Recognition of a Streptomyces acyl carrier protein by an antibody Fv

A site built from both helices and loops poses a mixed chemical problem. Charged side chains, nonpolar patches and exposed backbone lie close together, and a binder must cover them while compensating each polar group it takes out of water. The target here, the tetracenomycin polyketide synthase acyl carrier protein of Streptomyces, presented such a surface to an antibody Fv.

Target sequence: MPQIGLPRLVEIIRECAGDPDERDLDGDILDVTYQDLGYDSIALLEISAKLEQDLGVSIPGEELKTPRHTLHLVNTETAGEVA

Starting Fv: VH: EVQLVQSGAEVKKPGSSVKVSCKASGGSISNSVISWVRQAPGQGLEWMGAIVPINGNTNYAQKFQGRVTITADESTSTAYMELSSLRSEDTAVYYCARDPNYVWSLDYWGQGTLVTVSS VL: NFMLTQPHSVSESPGKTVTISCTRSSGSGRILLVQWYQQRPGSAPTTVIYENSKRFSGVPDRFSGSIDSSSNSASLTISGLKTEDEADYYCQSEDSRSSSVVFGGGTKLTVL

A model of the two together, with the target as the first chain:
Amino acid sequence: MPQIGLPRLVEIIRECAGDPDERDLDGDILDVTYQDLGYDSIALLEISAKLEQDLGVSIPGEELKTPRHTLHLVNTETAGEVA
Amino acid sequence: EVQLVQSGAEVKKPGSSVKVSCKASGGSISNSVISWVRQAPGQGLEWMGAIVPINGNTNYAQKFQGRVTITADESTSTAYMELSSLRSEDTAVYYCARDPNYVWSLDYWGQGTLVTVSS
Amino acid sequence: NFMLTQPHSVSESPGKTVTISCTRSSGSGRILLVQWYQQRPGSAPTTVIYENSKRFSGVPDRFSGSIDSSSNSASLTISGLKTEDEADYYCQSEDSRSSSVVFGGGTKLTVL
């Protein structure tokens, strides 16, 4: 699986959960928690499902913390591995 | 503090291949992405591809797809870039660089390896 | 694919301030997560700014970086210019569609 960066992750998030009401995804968001970005537990489940659909990585929604943390998990994942 | 030390300059004939090494000292390559970037004389920086050593995943720039192979040996903390079917326009300085955060952000660069392709 | 457009050259006198722009092409997505590298003649590039605005270790605070979403651009600003700042400067970001690194064309800074 190829490495992805923040722009690709933002596209995935917008496709399934939309822009957050309280924050702009166009700023310095790498270390902002998804909760502080404005995503609730249902949005995190949708993001988790989209990551699995698009990238083949299994990250439970409750394990999604920040975009930086998500990128690390996605980019170090071994193909076919289940969390 | 990590240093990336590359193999020495090479002179190659058209049609041959070159393999450049990039050894990390003061740290491991297992916790980072290693990118390869080249610079032809008088030109800008051109990204060639990268490897994630912990899982072996590679990304290649489309221009080099089919001619470039990037590998890593975690036991020696060394990454390699091999470019095949060399042409005169492949004459360049080849750099390795490290992304420790997995966000396409390079922190340390190797010293560069001049590859000259001449008939 | 998208392009990162930089001016070919900029010049300014010692002690003054210069700003180098880096604009992502229209319709190719938003500029996000930009790095800046300095390359002195005959040397490897070194990292100056990463993650839009963070200074790399050892980089003086007269170097600063920013992004502007409305113009889809990034900027490197160098105040208090010194002759040692004379170098080529490259911005860099990611092409999300191809999962690849894109460099700007580079800007030659001359300190007169």
């Amino acid at each position: 699986m190829p490495q992805i960066g923040l722009p690709r992750l933002v596209e995935i998030i917008r496709e399934c959960a939309g822009d957050p009401d309280e924050r702009d995804l166009d700023g310095d968001i790498l270390d902002v928690t998804y909760q502080d970005l404005g995503y609730d537990s249902i949005a995190l489940l949708e993001i988790s499902a989209k990551l699995e659909q698009d990238l083949g990585v299994s990250i439970p929604g409750e394990e999604l913390k920040t975009p930086r943390h998500t990128l690390h998990l996605v980019n170090t994942e071994t193909a076919g591995e289940v969390a | 503090e990590v240093q990336l030390v590359q193999s020495g300059a090479e002179v190659k004939k058209p049609g041959s291949s070159v393999k450049v090494s990039c050894k990390a000292s003061g740290g491991s390559i297992s916790n980072s992405v290693i990118s390869w970037v080249r610079q032809a004389p008088g030109q800008g920086l051109e990204w060639m591809g990268a490897i994630v050593p912990i899982n072996g995943n590679t990304n290649y720039a489309q221009k080099f797809q089919g001619r470039v192979t990037i590998t890593a040996d975690e036991s020696t903390s060394t990454a390699y870039m091999e470019l095949s079917s060399l042409r005169s326009e492949d004459t360049a300085v080849y750099y390795c660089a490290r992304d420790p955060n997995y966000v396409w952000s390079l922190d340390y660069w190797g010293q560069g390896t001049l590859v000259t392709v001449s008939s | 694919n998208f392009m990162l457009t930089q001016p070919h050259s900029v010049s300014e006198s010692p002690g003054k301030t210069v700003t180098i722009s880096c604009t992502r092409s229209s319709g190719s997505g938003r500029i996000l997560l930009v790095q800046w590298y300095q390359q002195r003649p005959g040397s490897a590039p070194t990292t100056v700014i990463y993650e839009n605005s963070k200074r790399f270790s050892g980089v003086p605070d007269r170097f600063s970086g920013s992004i502007d979403s409305s113009s889809n651009s990034a900027s490197l600003t160098i105040s208090g210019l010194k002759t040692e700042d004379e170098a080529d400067y490259y911005c860099q970001s990611e092409d999300s569609r191809s999962s690849s690194v894109v460099f700007g064309g580079g800007t030659k800074l001359t300190v007169l």

All structures and outcomes below were computed, and no affinity was measured. Binder residues carry the prefix H: or L: for the heavy or light chain, and target residues carry none. Numbering runs sequentially along each chain and follows no antibody scheme. Each trial made one substitution in the running best, which at first was the starting Fv.

1. H:N55Q lengthened a CDR-H2 amide that hydrogen-bonded to the backbone of target N75 and E77. The predicted affinity of this variant, set against the running best, came out behind, and asparagine stayed. Glutamine bonded to the T76 backbone instead and lay against that residue, while H:I54 lost its own contact with T76. The extra methylene probably put the amide out of register with this stretch of backbone.

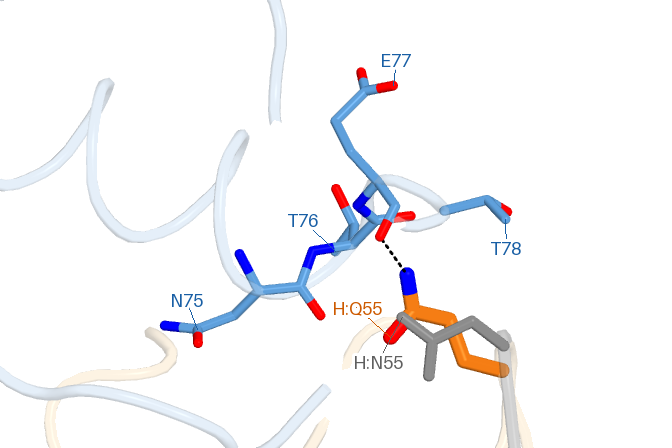
H:N55Q beside target N75, T76, E77 and T78, with the old side chain gray, the new one orange and target residues blue. Here and below, any dashes link polar atoms that lie close in one sampled model; the discussion ignores those that don't recur across predictions.

2. L:E94G removed a CDR-L3 carboxylate that hydrogen-bonded to the backbone of G5 and L6 and rested against G5 and P7. The binder ended up binding worse in the prediction, and the substitution was dropped. Glycine made no lasting contact, and nearby L:S96 lost its hold on P7 and E11. Glutamate may have both engaged the target and steadied its own loop.

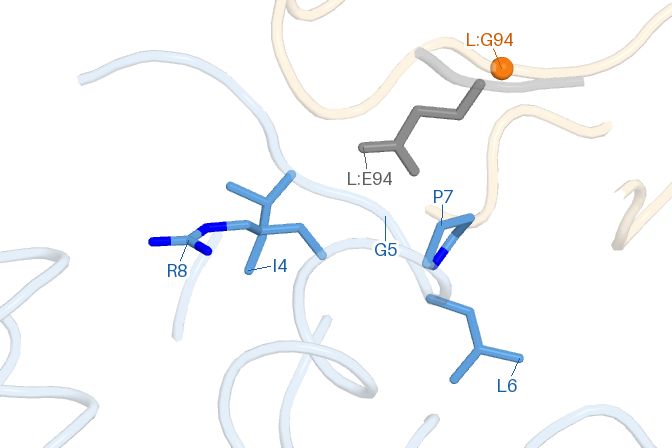
L:E94G with target residues I4 through R8.

3. H:T58Y placed a ring at a CDR-H2 position that only grazed P2. The variant was predicted to bind much like the running best, so threonine remained. Tyrosine also only brushed P2, which suggests that this side chain lay largely outside the interface.

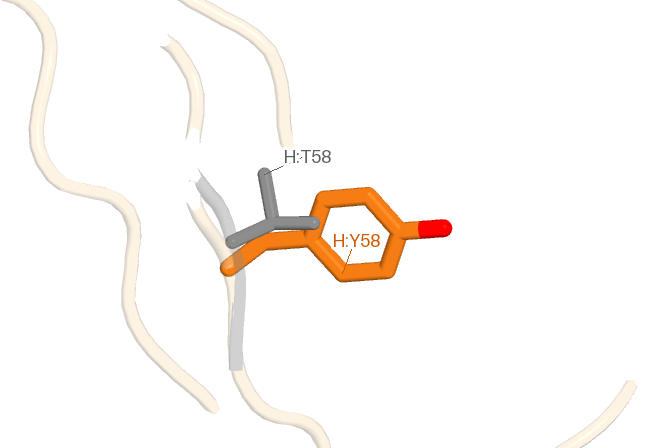
H:T58Y, with no target residue near enough to be drawn.

4. H:W104F reduced the size of a CDR-H3 aromatic residue that lay against Q3. Its computed affinity came out ahead, and the variant became the running best. Phenylalanine touched I4 and G5 as well as Q3. The smaller ring apparently settled more closely along the target's N-terminal segment than the indole could.

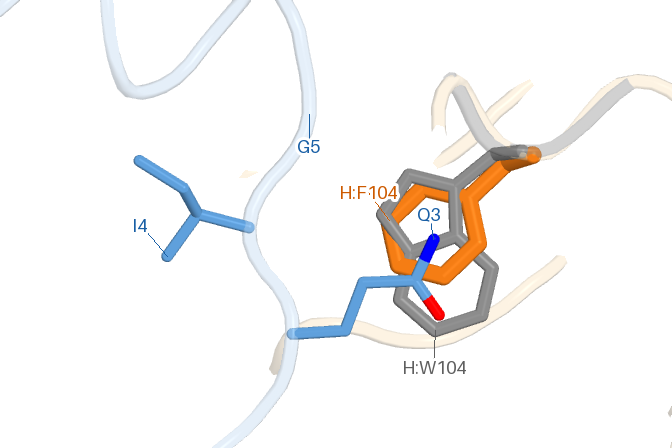
H:W104F with target Q3, I4 and G5.

5. L:R97I replaced a CDR-L3 arginine that formed a salt bridge with E11 but also sat near the positive R8. The modelled binder ended up binding about as well as before, and arginine was retained. Isoleucine had no persistent contact with the target, though L:L32 gained one with V10. Losing an attraction and a repulsion together may have left little net change.

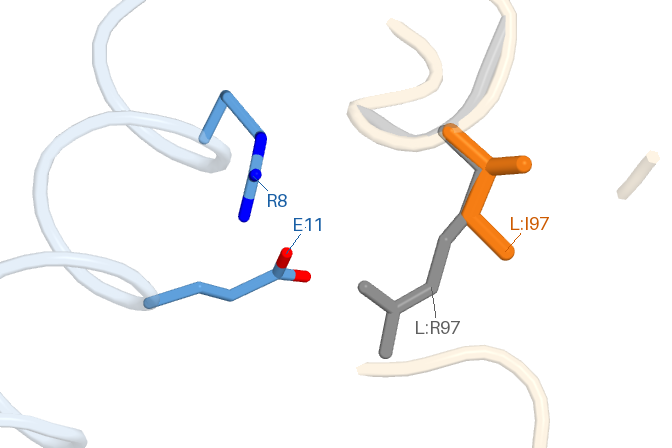
L:R97I with target R8 and E11.

6. H:N59Y enlarged a CDR-H2 residue that touched P2 and hydrogen-bonded to the Q3 backbone. The variant was expected to bind the target more loosely and was set aside. Tyrosine bonded to the backbone of M1 and Q3 and lay against P2 and Q3, but L:S96 lost its bond to E11. Making room for the ring may have shifted the fit elsewhere, despite the richer local contacts.

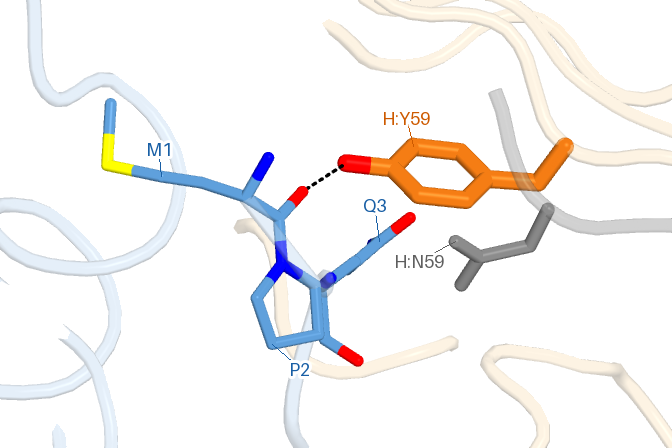
H:N59Y with target M1, P2 and Q3.

7. H:F104L exchanged the ring lying along Q3, I4 and G5 for a branched aliphatic group. Predicted affinity fell behind that of the running best, so phenylalanine stayed. Leucine scarcely reached Q3, and H:N59 lost its contacts with P2 and Q3. Hydrophobicity alone seemed insufficient here, and a flat face probably suited the segment better.

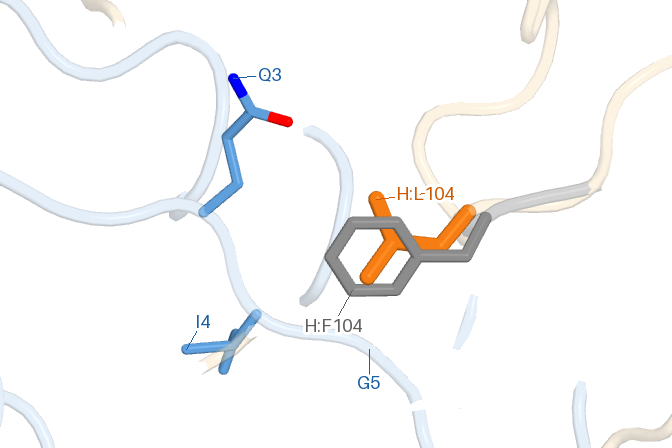
H:F104L with target Q3, I4 and G5.

8. L:S96Q extended a CDR-L3 residue that sat against P7 and R8 and hydrogen-bonded to E11. The binder ended up with about the same computed affinity, and serine was kept. Glutamine preserved those interactions and added packing against E11. Either polar side chain could apparently serve this part of the helix.

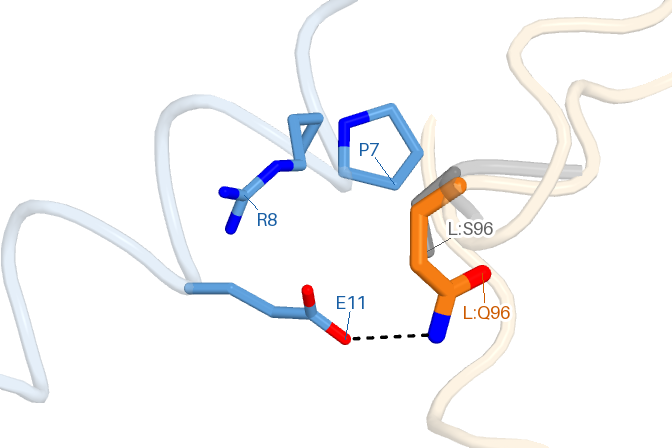
L:S96Q with target P7, R8 and E11.

9. H:V52N put an amide in place of a CDR-H2 valine that lightly touched Q3 and N75. The variant was modelled as binding much like the running best and was not adopted. Asparagine formed a hydrogen bond to the N75 backbone, which may only have repaid the cost of taking the amide out of water.

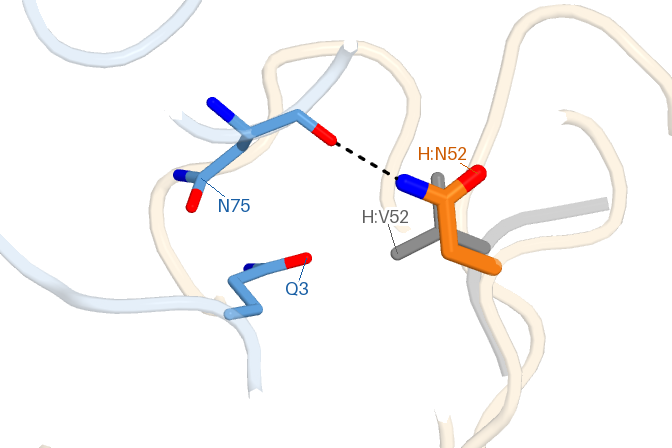
H:V52N with target Q3 and N75.

10. L:E94I made a nonpolar residue of the CDR-L3 glutamate, which at this stage bonded to the G5 backbone and touched G5 and P7. Set against the running best, its predicted affinity came out behind, and glutamate remained. Isoleucine kept only the P7 contact. Taken with the glycine result, this suggested that nonpolar bulk could not replace the reach and polarity of glutamate.

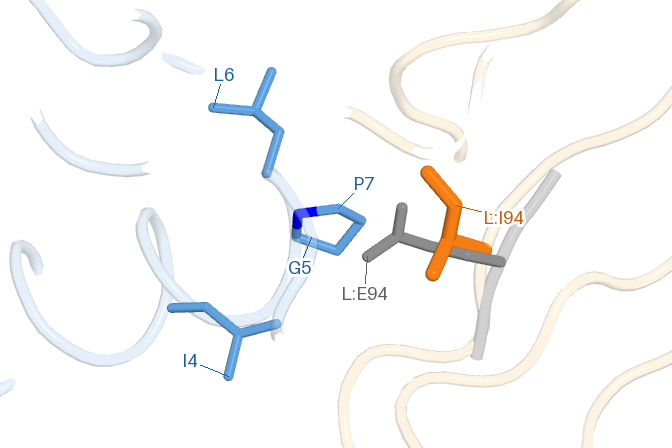
L:E94I with target I4, G5, L6 and P7.

11. L:R97Y changed the arginine lying near R8 and paired with E11 into a neutral aromatic residue. The binder ended up binding about as well as before in the calculation, and the running best stood. Tyrosine leaned on E11 and hydrogen-bonded to it. Since arginine, isoleucine and tyrosine fared alike, the salt bridge appeared dispensable.

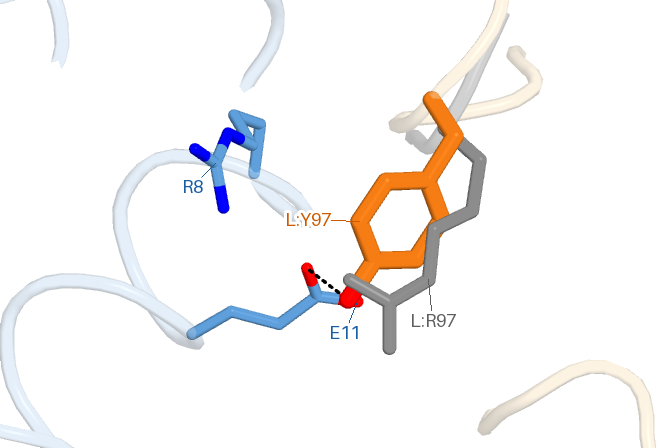
L:R97Y with target R8 and E11.

12. L:L33R introduced a charge where a CDR-L1 leucine lay against target L6 and L30. The variant was predicted to bind far more loosely and was discarded. No reliable bound arrangement emerged, so contacts could not be assigned to the arginine. A plausible cause was the cost of forcing a long, charged group onto a nonpolar patch.

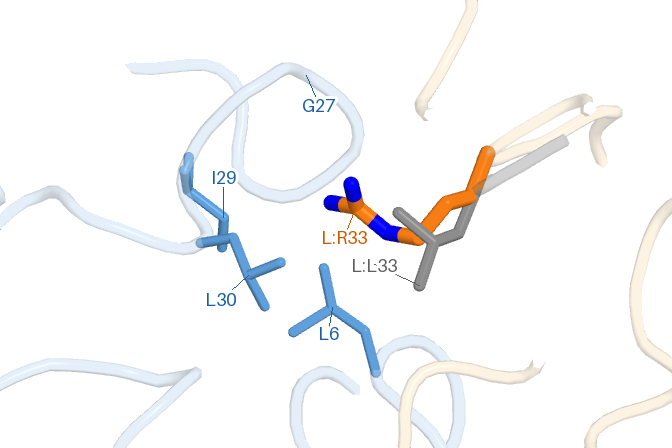
L:L33R with target L6, G27, I29 and L30.

13. L:S96Y placed a ring at the serine that touched P7 and R8 and bonded to E11. Its computed affinity came out behind, and serine again stayed. Tyrosine made the same kinds of contact as the tolerated glutamine, so the contacts did not explain the difference. A rigid, bulky ring may simply have been harder to accommodate.

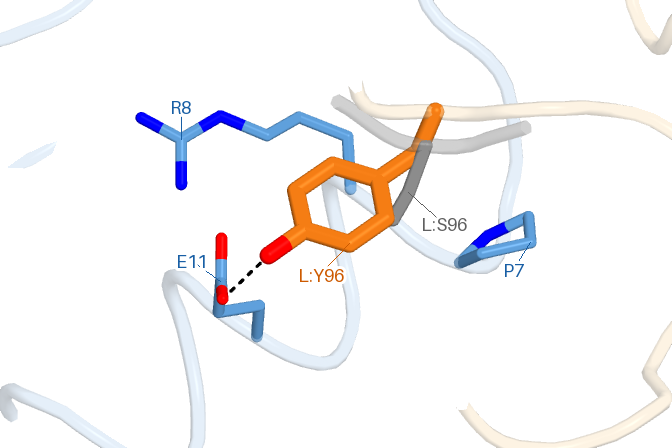
L:S96Y with target P7, R8 and E11.

14. H:Y102K replaced a CDR-H3 tyrosine that lay across H72, N75 and T76 and bonded to N75 through its own backbone. The binder ended up binding far worse in the prediction, and tyrosine was retained. The lysine backbone bonded to N75 and also Q3, but packing survived only at T76. The broad ring against the helix was probably what mattered, and backbone bonds did not make up for it.

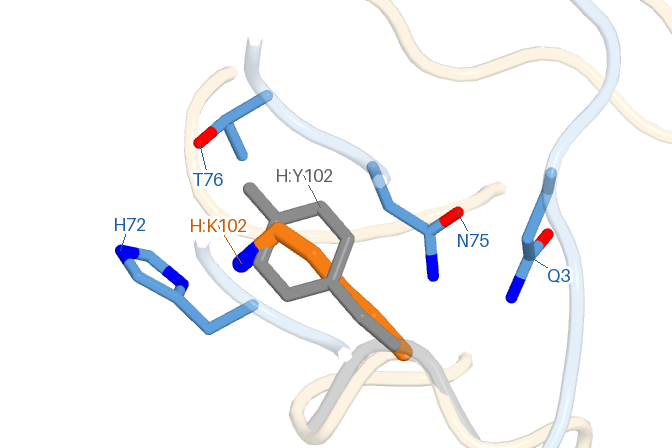
H:Y102K with target Q3, H72, N75 and T76.

15. L:L32E put a carboxylate at a CDR-L1 position that touched P7 and D26. The variant was expected to hold the target more loosely, so leucine stayed. Glutamate kept the contact with P7 but lost D26, and the backbone bond from H:Y102 to N75 also disappeared. Repulsion from the acidic D26 was a likely contributor.

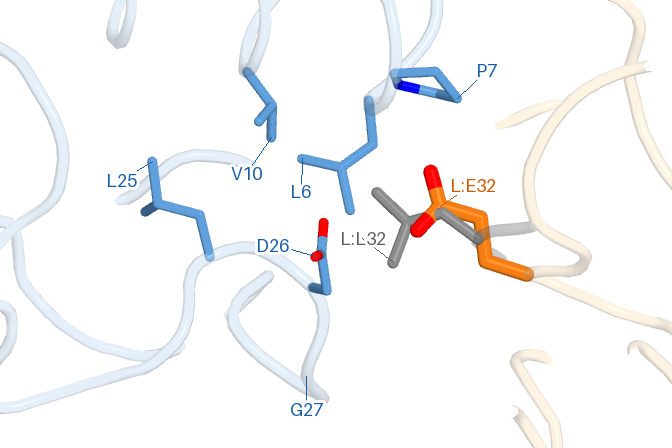
L:L32E with target L6, P7, V10, L25, D26 and G27.

16. H:N59F substituted a nonpolar ring for the asparagine that touched P2 and bonded to the Q3 backbone. Its modelled affinity came out behind the running best, and it was not kept. Phenylalanine rested on P2 and Q3 without a hydrogen bond, and H:Y102 lost its backbone bond to N75. Because tyrosine had also fallen behind while still bonding to Q3, ring size seemed the common problem.

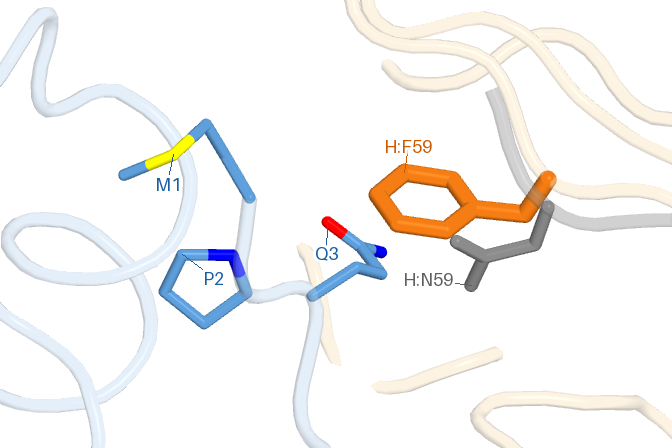
H:N59F with target M1, P2 and Q3.

17. L:I31L moved the branch point of a CDR-L1 side chain that had no lasting contact with the target. The binder ended up binding better in the prediction, and the substitution was carried forward. Leucine had no lasting contact either, but its neighbor L:L32 now reached V10. An adjustment of the loop was possible, although the V10 contact had also appeared in variants that did not improve and could not alone explain the gain.

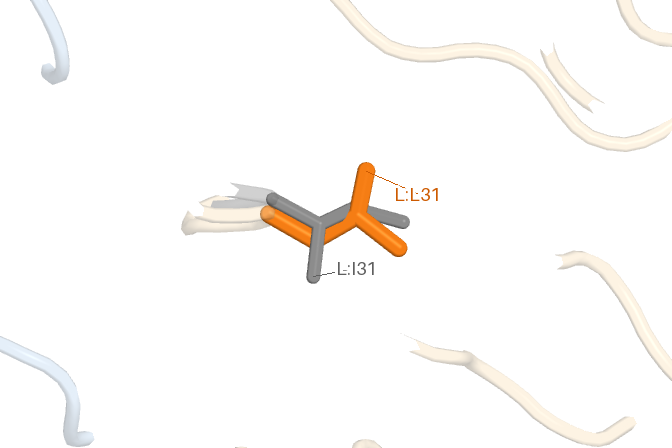
L:I31L, with no target residue near enough to be drawn.

18. H:V33A shortened a CDR-H1 side chain that rested against Q3. The variant was predicted to bind the target more tightly and became the running best. Alanine hardly touched Q3, but H:D99 and the backbone of H:Y102 now hydrogen-bonded to it. H:V103 shifted from target L30 to L71, while L:E94 and L:S99 lost their bonds to the backbone of G5 and Q3, respectively. The smaller residue probably gave Q3 room to meet polar partners in CDR-H3.

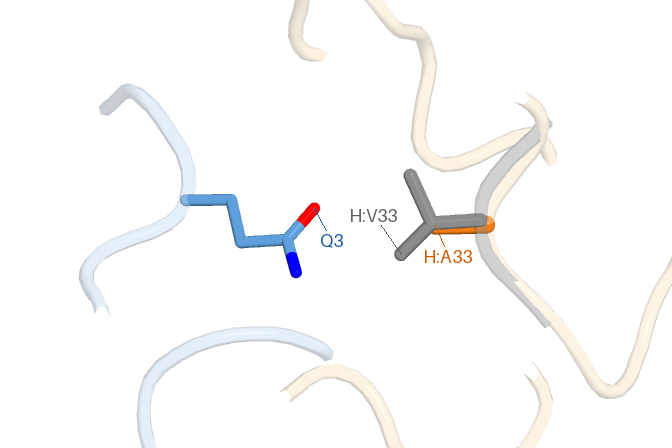
H:V33A with target Q3.

The best design of the series combined H:W104F, L:I31L and H:V33A. Its predicted binding was far better than that of the starting Fv, and its interface was modelled with confidence.

Final Fv: VH: EVQLVQSGAEVKKPGSSVKVSCKASGGSISNSAISWVRQAPGQGLEWMGAIVPINGNTNYAQKFQGRVTITADESTSTAYMELSSLRSEDTAVYYCARDPNYVFSLDYWGQGTLVTVSS VL: NFMLTQPHSVSESPGKTVTISCTRSSGSGRLLLVQWYQQRPGSAPTTVIYENSKRFSGVPDRFSGSIDSSSNSASLTISGLKTEDEADYYCQSEDSRSSSVVFGGGTKLTVL

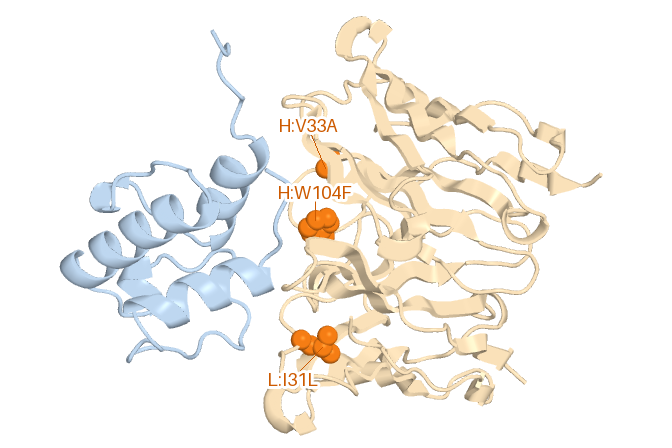
The whole final complex, with the target pale blue, the binder pale orange and the side chains that differ from the start as orange spheres.

Along the target's N-terminal segment, the predictions favored a close fit over added bulk. Phenylalanine at H:104 suited Q3, I4 and G5 better than tryptophan or leucine, and alanine at H:33 was preferred to valine beside Q3. Short amides were favored against exposed backbone, with H:N59 at Q3 and H:N55 farther along the target at N75 and E77. Glutamate was preferred to glycine or isoleucine at L:94, although only its contact with P7 persisted in the final model.

The largest predicted losses pointed to an aromatic ring at H:102, across H72, N75 and T76, and a nonpolar side chain at L:33, against target L30, as the main supports of the interface. Leucine was also favored at L:32 and, for less clear reasons, at L:31. Salt bridges from L:E51 to R68 and from L:K54 to D31 were present in both the starting and final models but were never tested. H:52, H:58 and L:97 tolerated the substitutions tried, and L:96 accepted serine or glutamine. The predictions argued against the charges tried at H:102, L:32 and L:33, against aromatic rings at H:59 and L:96, and against a longer amide at H:55.